Q: The target is a DUF1330 domain-containing protein from Mycolicibacterium.

Target sequence: MNGERPDLEALSRLPADRPVVMVNLMKFTAQGRDGYQRYVDEATPHLKRIGARVRYAGDRRESVLGSDVWWDAIMVVEYPSPQAFIDMVTDPGYRDAHRLRNDALERHELIATTAWS

Starting antibody Fv, numbered sequentially along each chain: VH: EVQLQESGPSLVKPSQTLSLTCSVTGDSVNNGLWSWIRKFPGNKLEYMGYIGLFNSVYYHPSLKSRISITRDTSKNQHYLQLSSVTTEDTATYYCANEFLEYWGEGTLVTVSA VL: DIVLTQSPATLSVTPGDSVSLSCRASQSVENPLHWYQQKSHESPRLLIKYASKSESGIPSRFSGSGSGTDFTLSINSVETEDFGMYFCQQSSPHSDTFGGGTKLEIK

This is the structural model for those sequences.
């Protein structure tokens, strides 16, 4: 399932020397917010190590235009390069964080973006 | 530009709790990680811990039983509490942002009877 | 924890000299290593991040190199404003440590 493993080949098509901004769209399981807190606790040292910055995190509240969406929360994380993201997710030490994240989420999408310049 | 400023008592008695405030301007304490570092006499630096997303905390193992880092987003401040202090906790205490790019001016805290 | 050993402990130089400061890690640092300057009565100042990337506003005479366990901060043509303490720092997951520092002083 795409949500369980990032498509690392997709990242190779991005500029290697520029930041990548990952948009995380997440729907939690019934008990998933506590589990996601444990994921954040485990993942934060890895994000810090590779220089990633959380630019925004928030809950979905109101649909102001358009129809309702499926996700409960959004998290926007800037990685200094596509390789920085790859290094984090392929680190054996990240394995416990990856498991905690998968267990907390009913549905998720992770979209690589680059800033409008 | 992010600016940080420590405040709190300069003298604390042994066995008491040391409480310090870091006031932040130019960024929100709800964004990223916010760290505490101390410098002992003799120029030794120790990374004490941080608070980050969803109140996730990290504490140096040697301090884990005595340290608490919290924040108040309405005041844009974060806080250090260190309980049961001894003279060995005498140090200059700094707050800093996520990647230690911006540091406060530091505040000397002396622990003595 | 990963121990960072800085050498020499003190380095006495004349302004205009070029110098190298060493930081050695007790195990390979796959995570970035960073360098800070701290002058008397001032807060630490980030100079070099990720072993070799200069922080914005840092004079070009400062440069960093190295990987694994051996890292170097180089200062070409030391100026009088450069005297003070220099620290290396690493942030492996679950381990954030500083080196013991090198004092750069006038000869």
């Amino acid at each position: 399932m795409n949500g369980e493993r990032p498509d690392l080949e997709a990242l190779s098509r991005l500029p290697a020397d520029r930041p990548v901004v990952m948009v995380n769209l997440m729907k939690f399981t019934a008990q998933g917010r506590d589990g996601y807190q444990r994921y954040v606790d485990e993942a934060t040292p890895h994000l810090k190590r590779i220089g990633a910055r959380v630019r925004y995190a928030g809950d979905r509240r109101e649909s102001v235009l358009g129809s309702d969406v499926w996700w409960d929360a959004i998290m926007v994380v800037e990685y200094p390069s596509p390789q920085a993201f790859i290094d984090m997710v392929t680190d054996p030490g990240y394995r416990d964080a990856h498991r905690l994240r998968n267990d907390a989420l009913e549905r998720h999408e992770l979209i690589a973006t680059t800033a409008w310049s | 530009e992010v600016q940080l400023q420590e405040s709190g008592p300069s003298l604390v008695k042994p066995s008491q709790t040391l409480s310090l405030t870091c006031s932040v301007t130019g960024d929100s304490v709800n964004n990223g990680l916010w760290s505490w570092i101390r410098k002992f006499p003799g120029n030794k630096l120790e990374y004490m811990g941080y608070i980050g997303l969803f109140n996730s905390v990290y504490y140096h193992p040697s301090l884990k039983s005595r340290i608490s880092i919290t924040r108040d987003t309405s005041k844009n401040q974060h806080y250090l509490q260190l309980s049961s202090v001894t003279t060995e906790d005498t140090a200059t205490y700094y707050c800093a942002n996520e990647f230690l790019e911006y540091w406060g001016e530091g505040t000397l805290v002396t622990v003595s009877a | 924890d990963i121990v960072l050993t800085q050498s020499p402990a003190t380095l006495s130089v004349t302004p205009g000299d070029s110098v190298s400061l060493s930081c050695r890690a007790s195990q390979s640092v796959e995570n970035p290593l960073h360098w800070y300057q701290q002058k008397s009565h001032e807060s630490p100042r980030l100079l070099i991040k990720y072993a070799s990337k200069s922080e914005s506003g840092i004079p070009s005479r400062f440069s960093g190199s190295g990987s694994g366990t051996d890292f170097t901060l180089s200062i070409n043509s030391v100026e009088t404003e450069d005297f003070g303490m220099y620290f290396c720092q690493q942030s492996s997951p679950h381990s954030d440590t500083f080196g013991g520092g090198t004092k750069l002083e006038i000869k």

A: All structures and binding outcomes here are computational predictions, and none has been measured.

Q: What does light P32R do in CDR-L1?

A: Computed binding goes down sharply. The proline rests against target R49, whereas the mutant has no reliable docked arrangement. An arginine here probably brings too much bulk and positive charge next to the target's own.

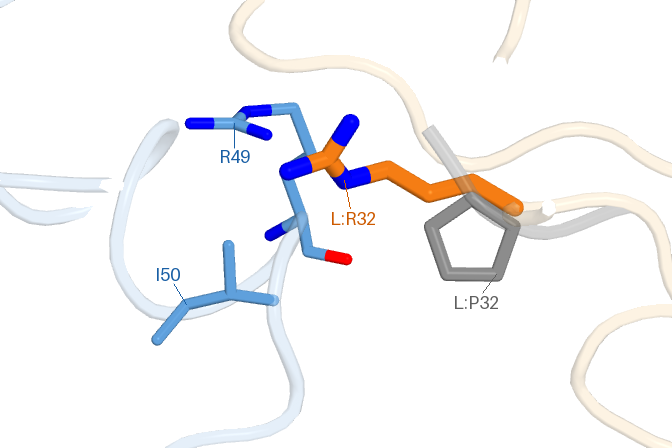
Light P32R, overlaid on the parent's pose near target R49 and I50, with the old side chain gray, the new one orange and the target blue. Dashes in these pictures mark polar contacts in a single prediction; the text counts only contacts that most of the models share.

Q: And heavy L33V/Y50I/F54H/F99W?

A: This mutant comes out far behind in the prediction. In the parent sequence, heavy L33 and Y50 lie against target T44 and K48, heavy F54 against target Y36, V40 and M75, and heavy F99 against target K48, G51 and R53. Reshaping them together leaves no dependable model of the complex, and no single edit can be blamed.

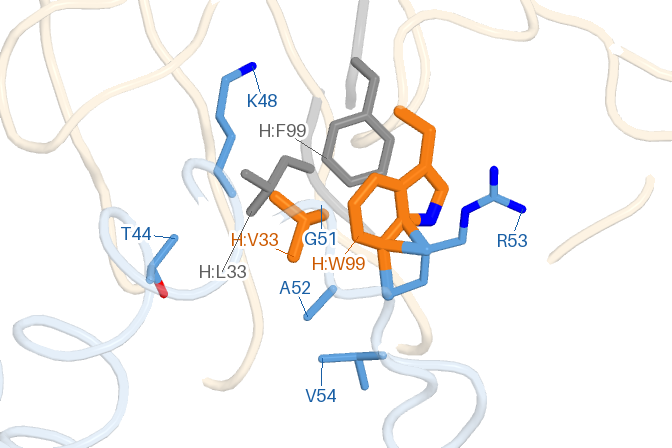
Heavy F99W and L33V with target T44, K48, G51 and R53.

Q: How does heavy S56Y/V57Y/F99E with light S91W fare?

A: It is expected to be a much weaker binder. Heavy S56 loses the hydroxyl that hydrogen-bonds to target D41, and heavy F99 loses its packing ring. The other positions, previously in little or no contact, receive large aromatics. Crowding is plausible, but the mutant's placement is too uncertain to tell.

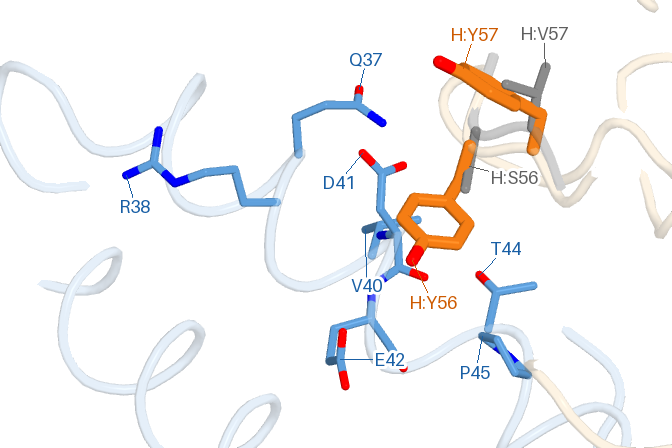
Heavy S56Y and V57Y, overlaid on the parent's pose near target Q37, D41 and T44.

Q: What about heavy F54M, in CDR-H2?

A: Computed binding goes up. Methionine keeps the contacts with Y36 and V40 on the target helix, and the backbone hydrogen bond to target Q37. It gives up target M75 but lies along Q37, while heavy L53 now reaches target V40. An aliphatic chain may fit here more easily than a rigid ring. This becomes the parent sequence.

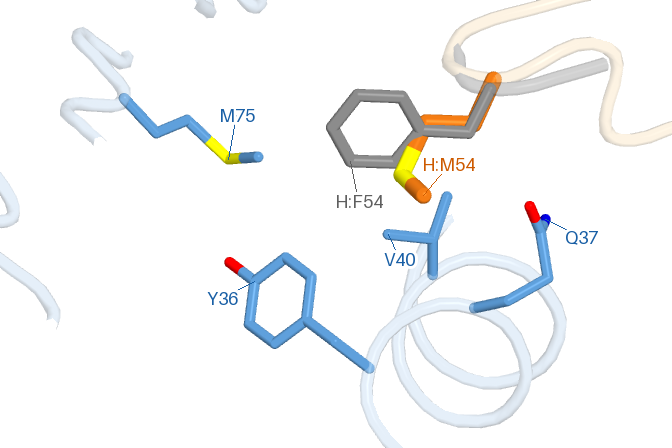
Heavy F54M among target Y36, Q37, V40 and M75.

Q: What happens with heavy N31V, in CDR-H1?

A: The mutant comes out ahead in the prediction and is carried forward. Asparagine only grazes target R55, whereas valine nestles against V54 and Y56 on the same strand. That patch seems to suit a small hydrophobic group better than a polar amide.

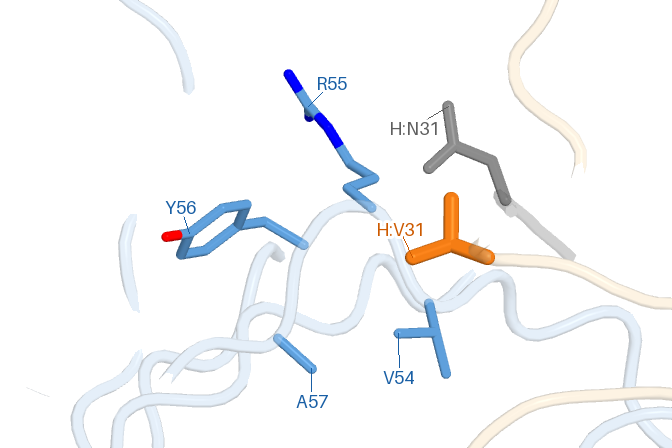
Heavy N31V beside target V54, R55 and Y56.

Q: And heavy L53N with light S91G?

A: A weaker binder is expected, so the parent sequence stays. Leucine covers target V54, A57 and M75, but asparagine retains only V54. Light 91 hardly meets the target either way. Lost hydrophobic packing is the likely cause, though the edits are not tested separately.

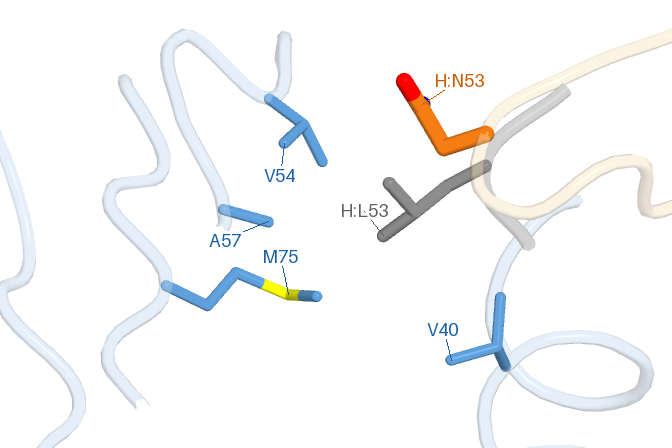
Heavy L53N with target V40, V54, A57 and M75.

Q: What does heavy M54L do?

A: Computed binding is about level, and methionine is retained. Leucine keeps target V40 and the backbone hydrogen bond to target Q37, but no longer packs against Y36 or Q37. Elsewhere, an unfavorable approach between light E30 and target D91 disappears. These changes may offset each other, or either aliphatic side chain may simply suffice.

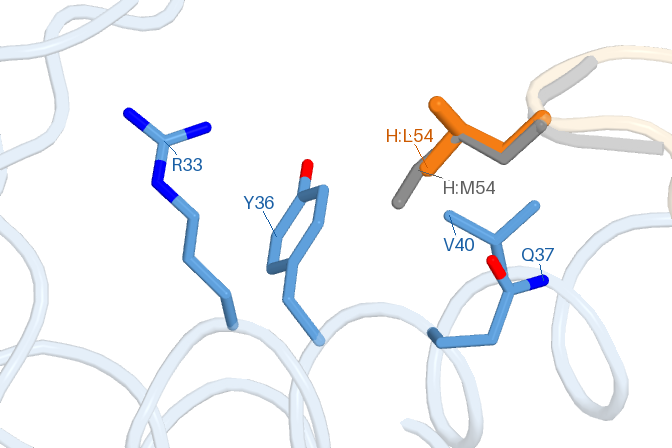
Heavy M54L near target Y36, Q37 and V40.

Q: How about heavy S56K/E101A?

A: It falls far behind in the prediction, with no convincing binding mode. The pair removes the serine that hydrogen-bonds to target D41 and the glutamate that forms a salt bridge with target R53. Lysine might seem a good partner for D41, but it may be too long for the space. Either edit could be responsible.

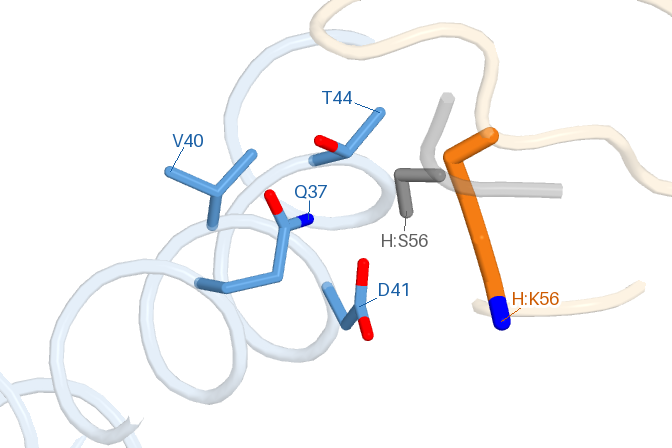
Heavy S56K near target Q37, D41 and T44.

Q: And heavy Y50F/M54S/F99W with light E30A?

A: Computed binding drops steeply. Heavy Y50, against target T44 and K48, loses its hydroxyl, heavy 54 loses its hydrophobic reach to target V40, and heavy 99 grows beside target G51. Removing light E30's charge near target D91 evidently does not compensate. Without a trustworthy structure, the effects cannot be separated.

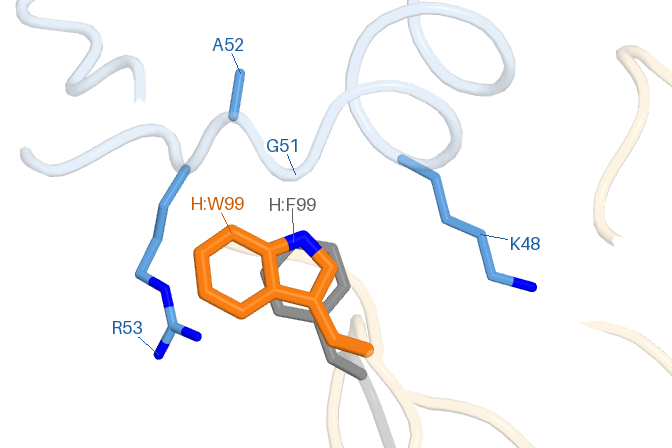
Heavy F99W beside target K48, G51, A52 and R53.

Q: What comes of heavy L33W/F99H?

A: This is expected to be a stronger binder, and it becomes the parent sequence. Tryptophan keeps leucine's contacts with target T44 and K48 and extends to L47. Histidine, in CDR-H3, preserves packing against target K48, G51 and R53 and adds a hydrogen bond to the backbone of A52, in the loop after the helix. Heavy L53 loses target V54. Broader helix coverage and the new bond could both contribute.

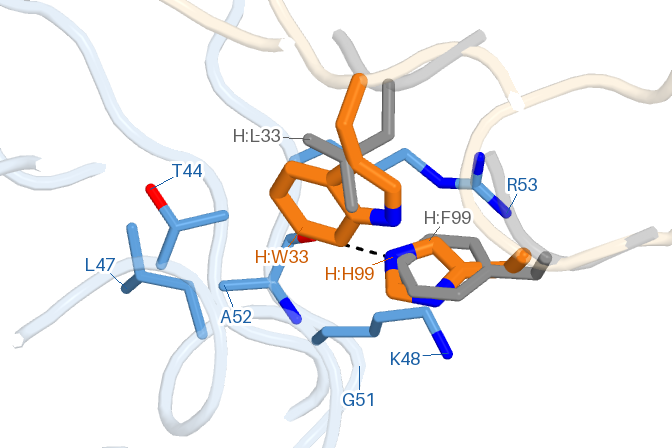
Heavy F99H and L33W with target T44, L47, K48, A52 and R53.

Q: What about light S92Y, in CDR-L3?

A: The prediction is essentially unchanged, so the edit is not kept. Serine has no consistent contact, while tyrosine leans on target R49, as light Y50 now does too. However, heavy M54 loses target V40 and light H94 loses target P45, which may cancel the gain.

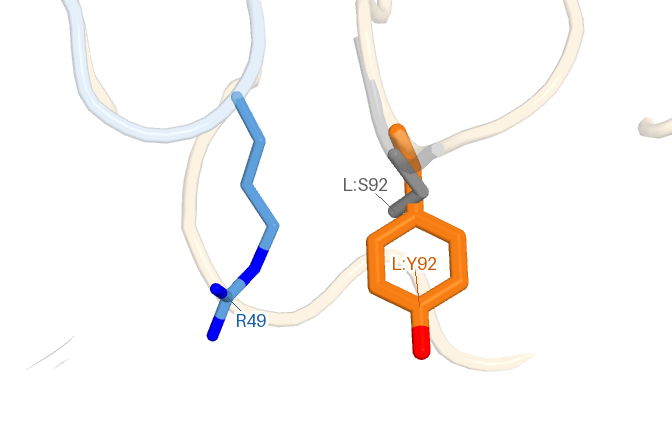
Light S92Y next to target R49.

Q: How does heavy V31T/L53E/E98Y/H99L do?

A: A far weaker binder is expected, and it cannot be placed reliably on the target. Polar groups replace the hydrophobic ones facing target V54, Y56, A57 and M75. Tyrosine cannot reproduce heavy E98's salt bridge to target R53, and leucine lacks histidine's hydrogen-bonding ring for target A52. Any of these mismatches could matter.

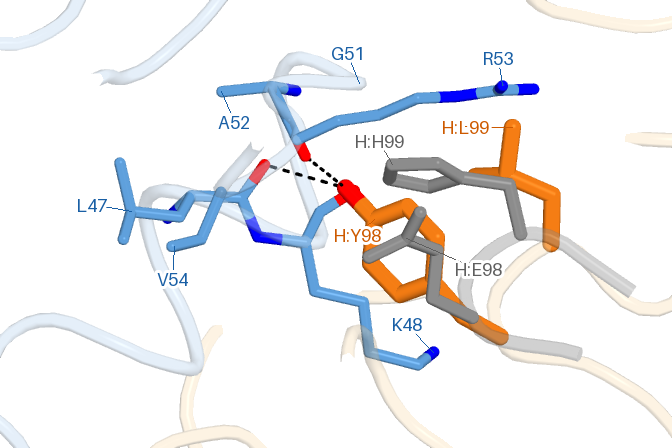
Heavy H99L and E98Y near target K48, A52 and R53.

Q: And heavy E98D with light P32A/S92Y/H94E?

A: The combination comes out ahead in the prediction and is carried forward. Aspartate keeps the salt bridge to target R53, light A32 and Y92 both meet target R49, and light E94 only brushes target P45, where histidine had packed. Light E30 gains a salt bridge to R49, and light Y50 and S91 hydrogen-bond to the backbone of target K48. Heavy M54 loses target V40, and heavy H99 loses R53. The light chain seems to settle better against the helix end. Since S92Y alone was neutral, the gain presumably needs at least one other edit.

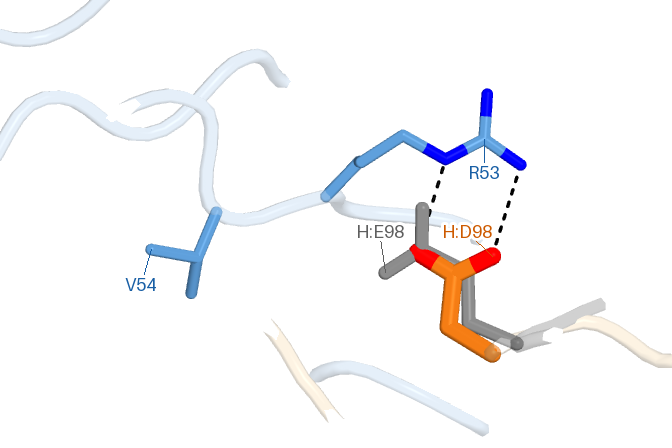
Heavy E98D with target R53 and V54.

Q: What does heavy W33H/S56Y with light Y50V/E94V do?

A: Computed binding goes down heavily, and no clear complex emerges. The broad ring over target T44, L47 and K48 shrinks, and the serine bonded to target D41 becomes bulky. Valine at light 50 also removes the tyrosine that packs against target I50 and G51 and hydrogen-bonds to the backbone of K48 and G51. Light E94 has little contact to lose, but the individual costs are unknown.

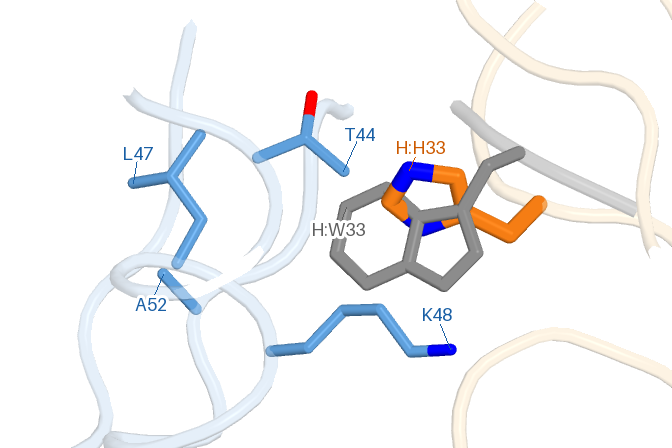
Heavy W33H near target T44, L47 and K48.

Q: And heavy N30A/G52N/N55G with light P93S?

A: A stronger binder is expected, and these edits are kept. Heavy N52 hydrogen-bonds to target D41 and T44, where glycine offered no steady contact. Heavy A30 and G55 make no lasting contacts, and light S93 gives up proline's packing on target P45 and R49. Heavy S56 gains a hydrogen bond to target Q37, heavy M54 regains target V40, and light E94 settles onto P45. Meanwhile, heavy M54 loses its backbone bond to Q37, heavy L53 leaves target A57, and heavy D98 packs less against target R53. The new polar network is a plausible explanation, though no edit is isolated.

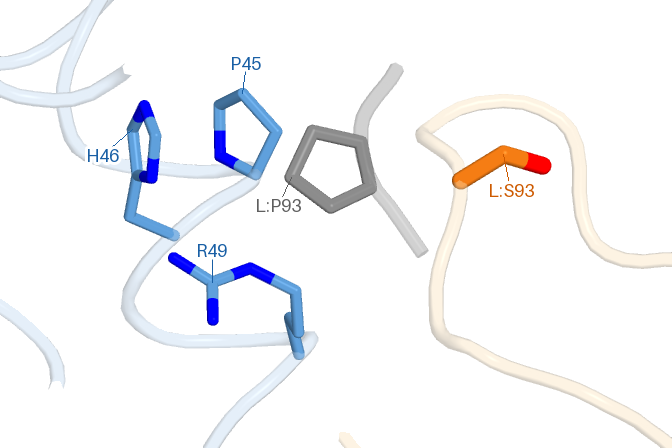
Light P93S near target P45, H46 and R49.

Q: Which design is best overall?

A: The mutant just described, which is predicted to bind far more strongly than the start. It carries heavy N30A/N31V/L33W/G52N/F54M/N55G/E98D/F99H and light P32A/S92Y/P93S/H94E.

Final sequence: VH: EVQLQESGPSLVKPSQTLSLTCSVTGDSVAVGWWSWIRKFPGNKLEYMGYINLMGSVYYHPSLKSRISITRDTSKNQHYLQLSSVTTEDTATYYCANDHLEYWGEGTLVTVSA VL: DIVLTQSPATLSVTPGDSVSLSCRASQSVENALHWYQQKSHESPRLLIKYASKSESGIPSRFSGSGSGTDFTLSINSVETEDFGMYFCQQSYSESDTFGGGTKLEIK

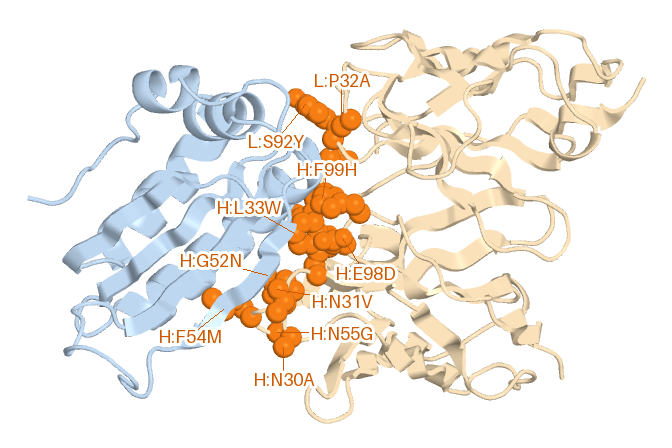
The whole final complex, with the target pale blue, the binder pale orange and side chains that differ from the start as orange spheres.

Q: What does this target want from a binder?

A: The predictions favor hydrophobic cover along the target helix and neighboring strand. That means an aliphatic side chain at heavy 54 for target Y36 and V40, leucine beside it at heavy 53, and valine at heavy 31 for target V54. Aromatics at heavy 33 and 50 cover target T44 and K48. The clearest single-edit evidence supports heavy M54 and V31.

The favored design also supplies small polar partners, heavy N52 and S56, for target Q37, D41 and T44. Heavy H99 and light Y50 bond to the exposed backbone where the helix ends. Acids meet the target's basic residues: heavy D98 and E101 for R53, light D96 for K48 and light E30 for R49.

The predictions most directly disfavor arginine at light 32. With less certainty, because these edits come in groups, they argue against bulk at heavy 56, polar replacements at heavy 53 and 54, tryptophan, leucine or glutamate at heavy 99, and removing the acids that face target R53.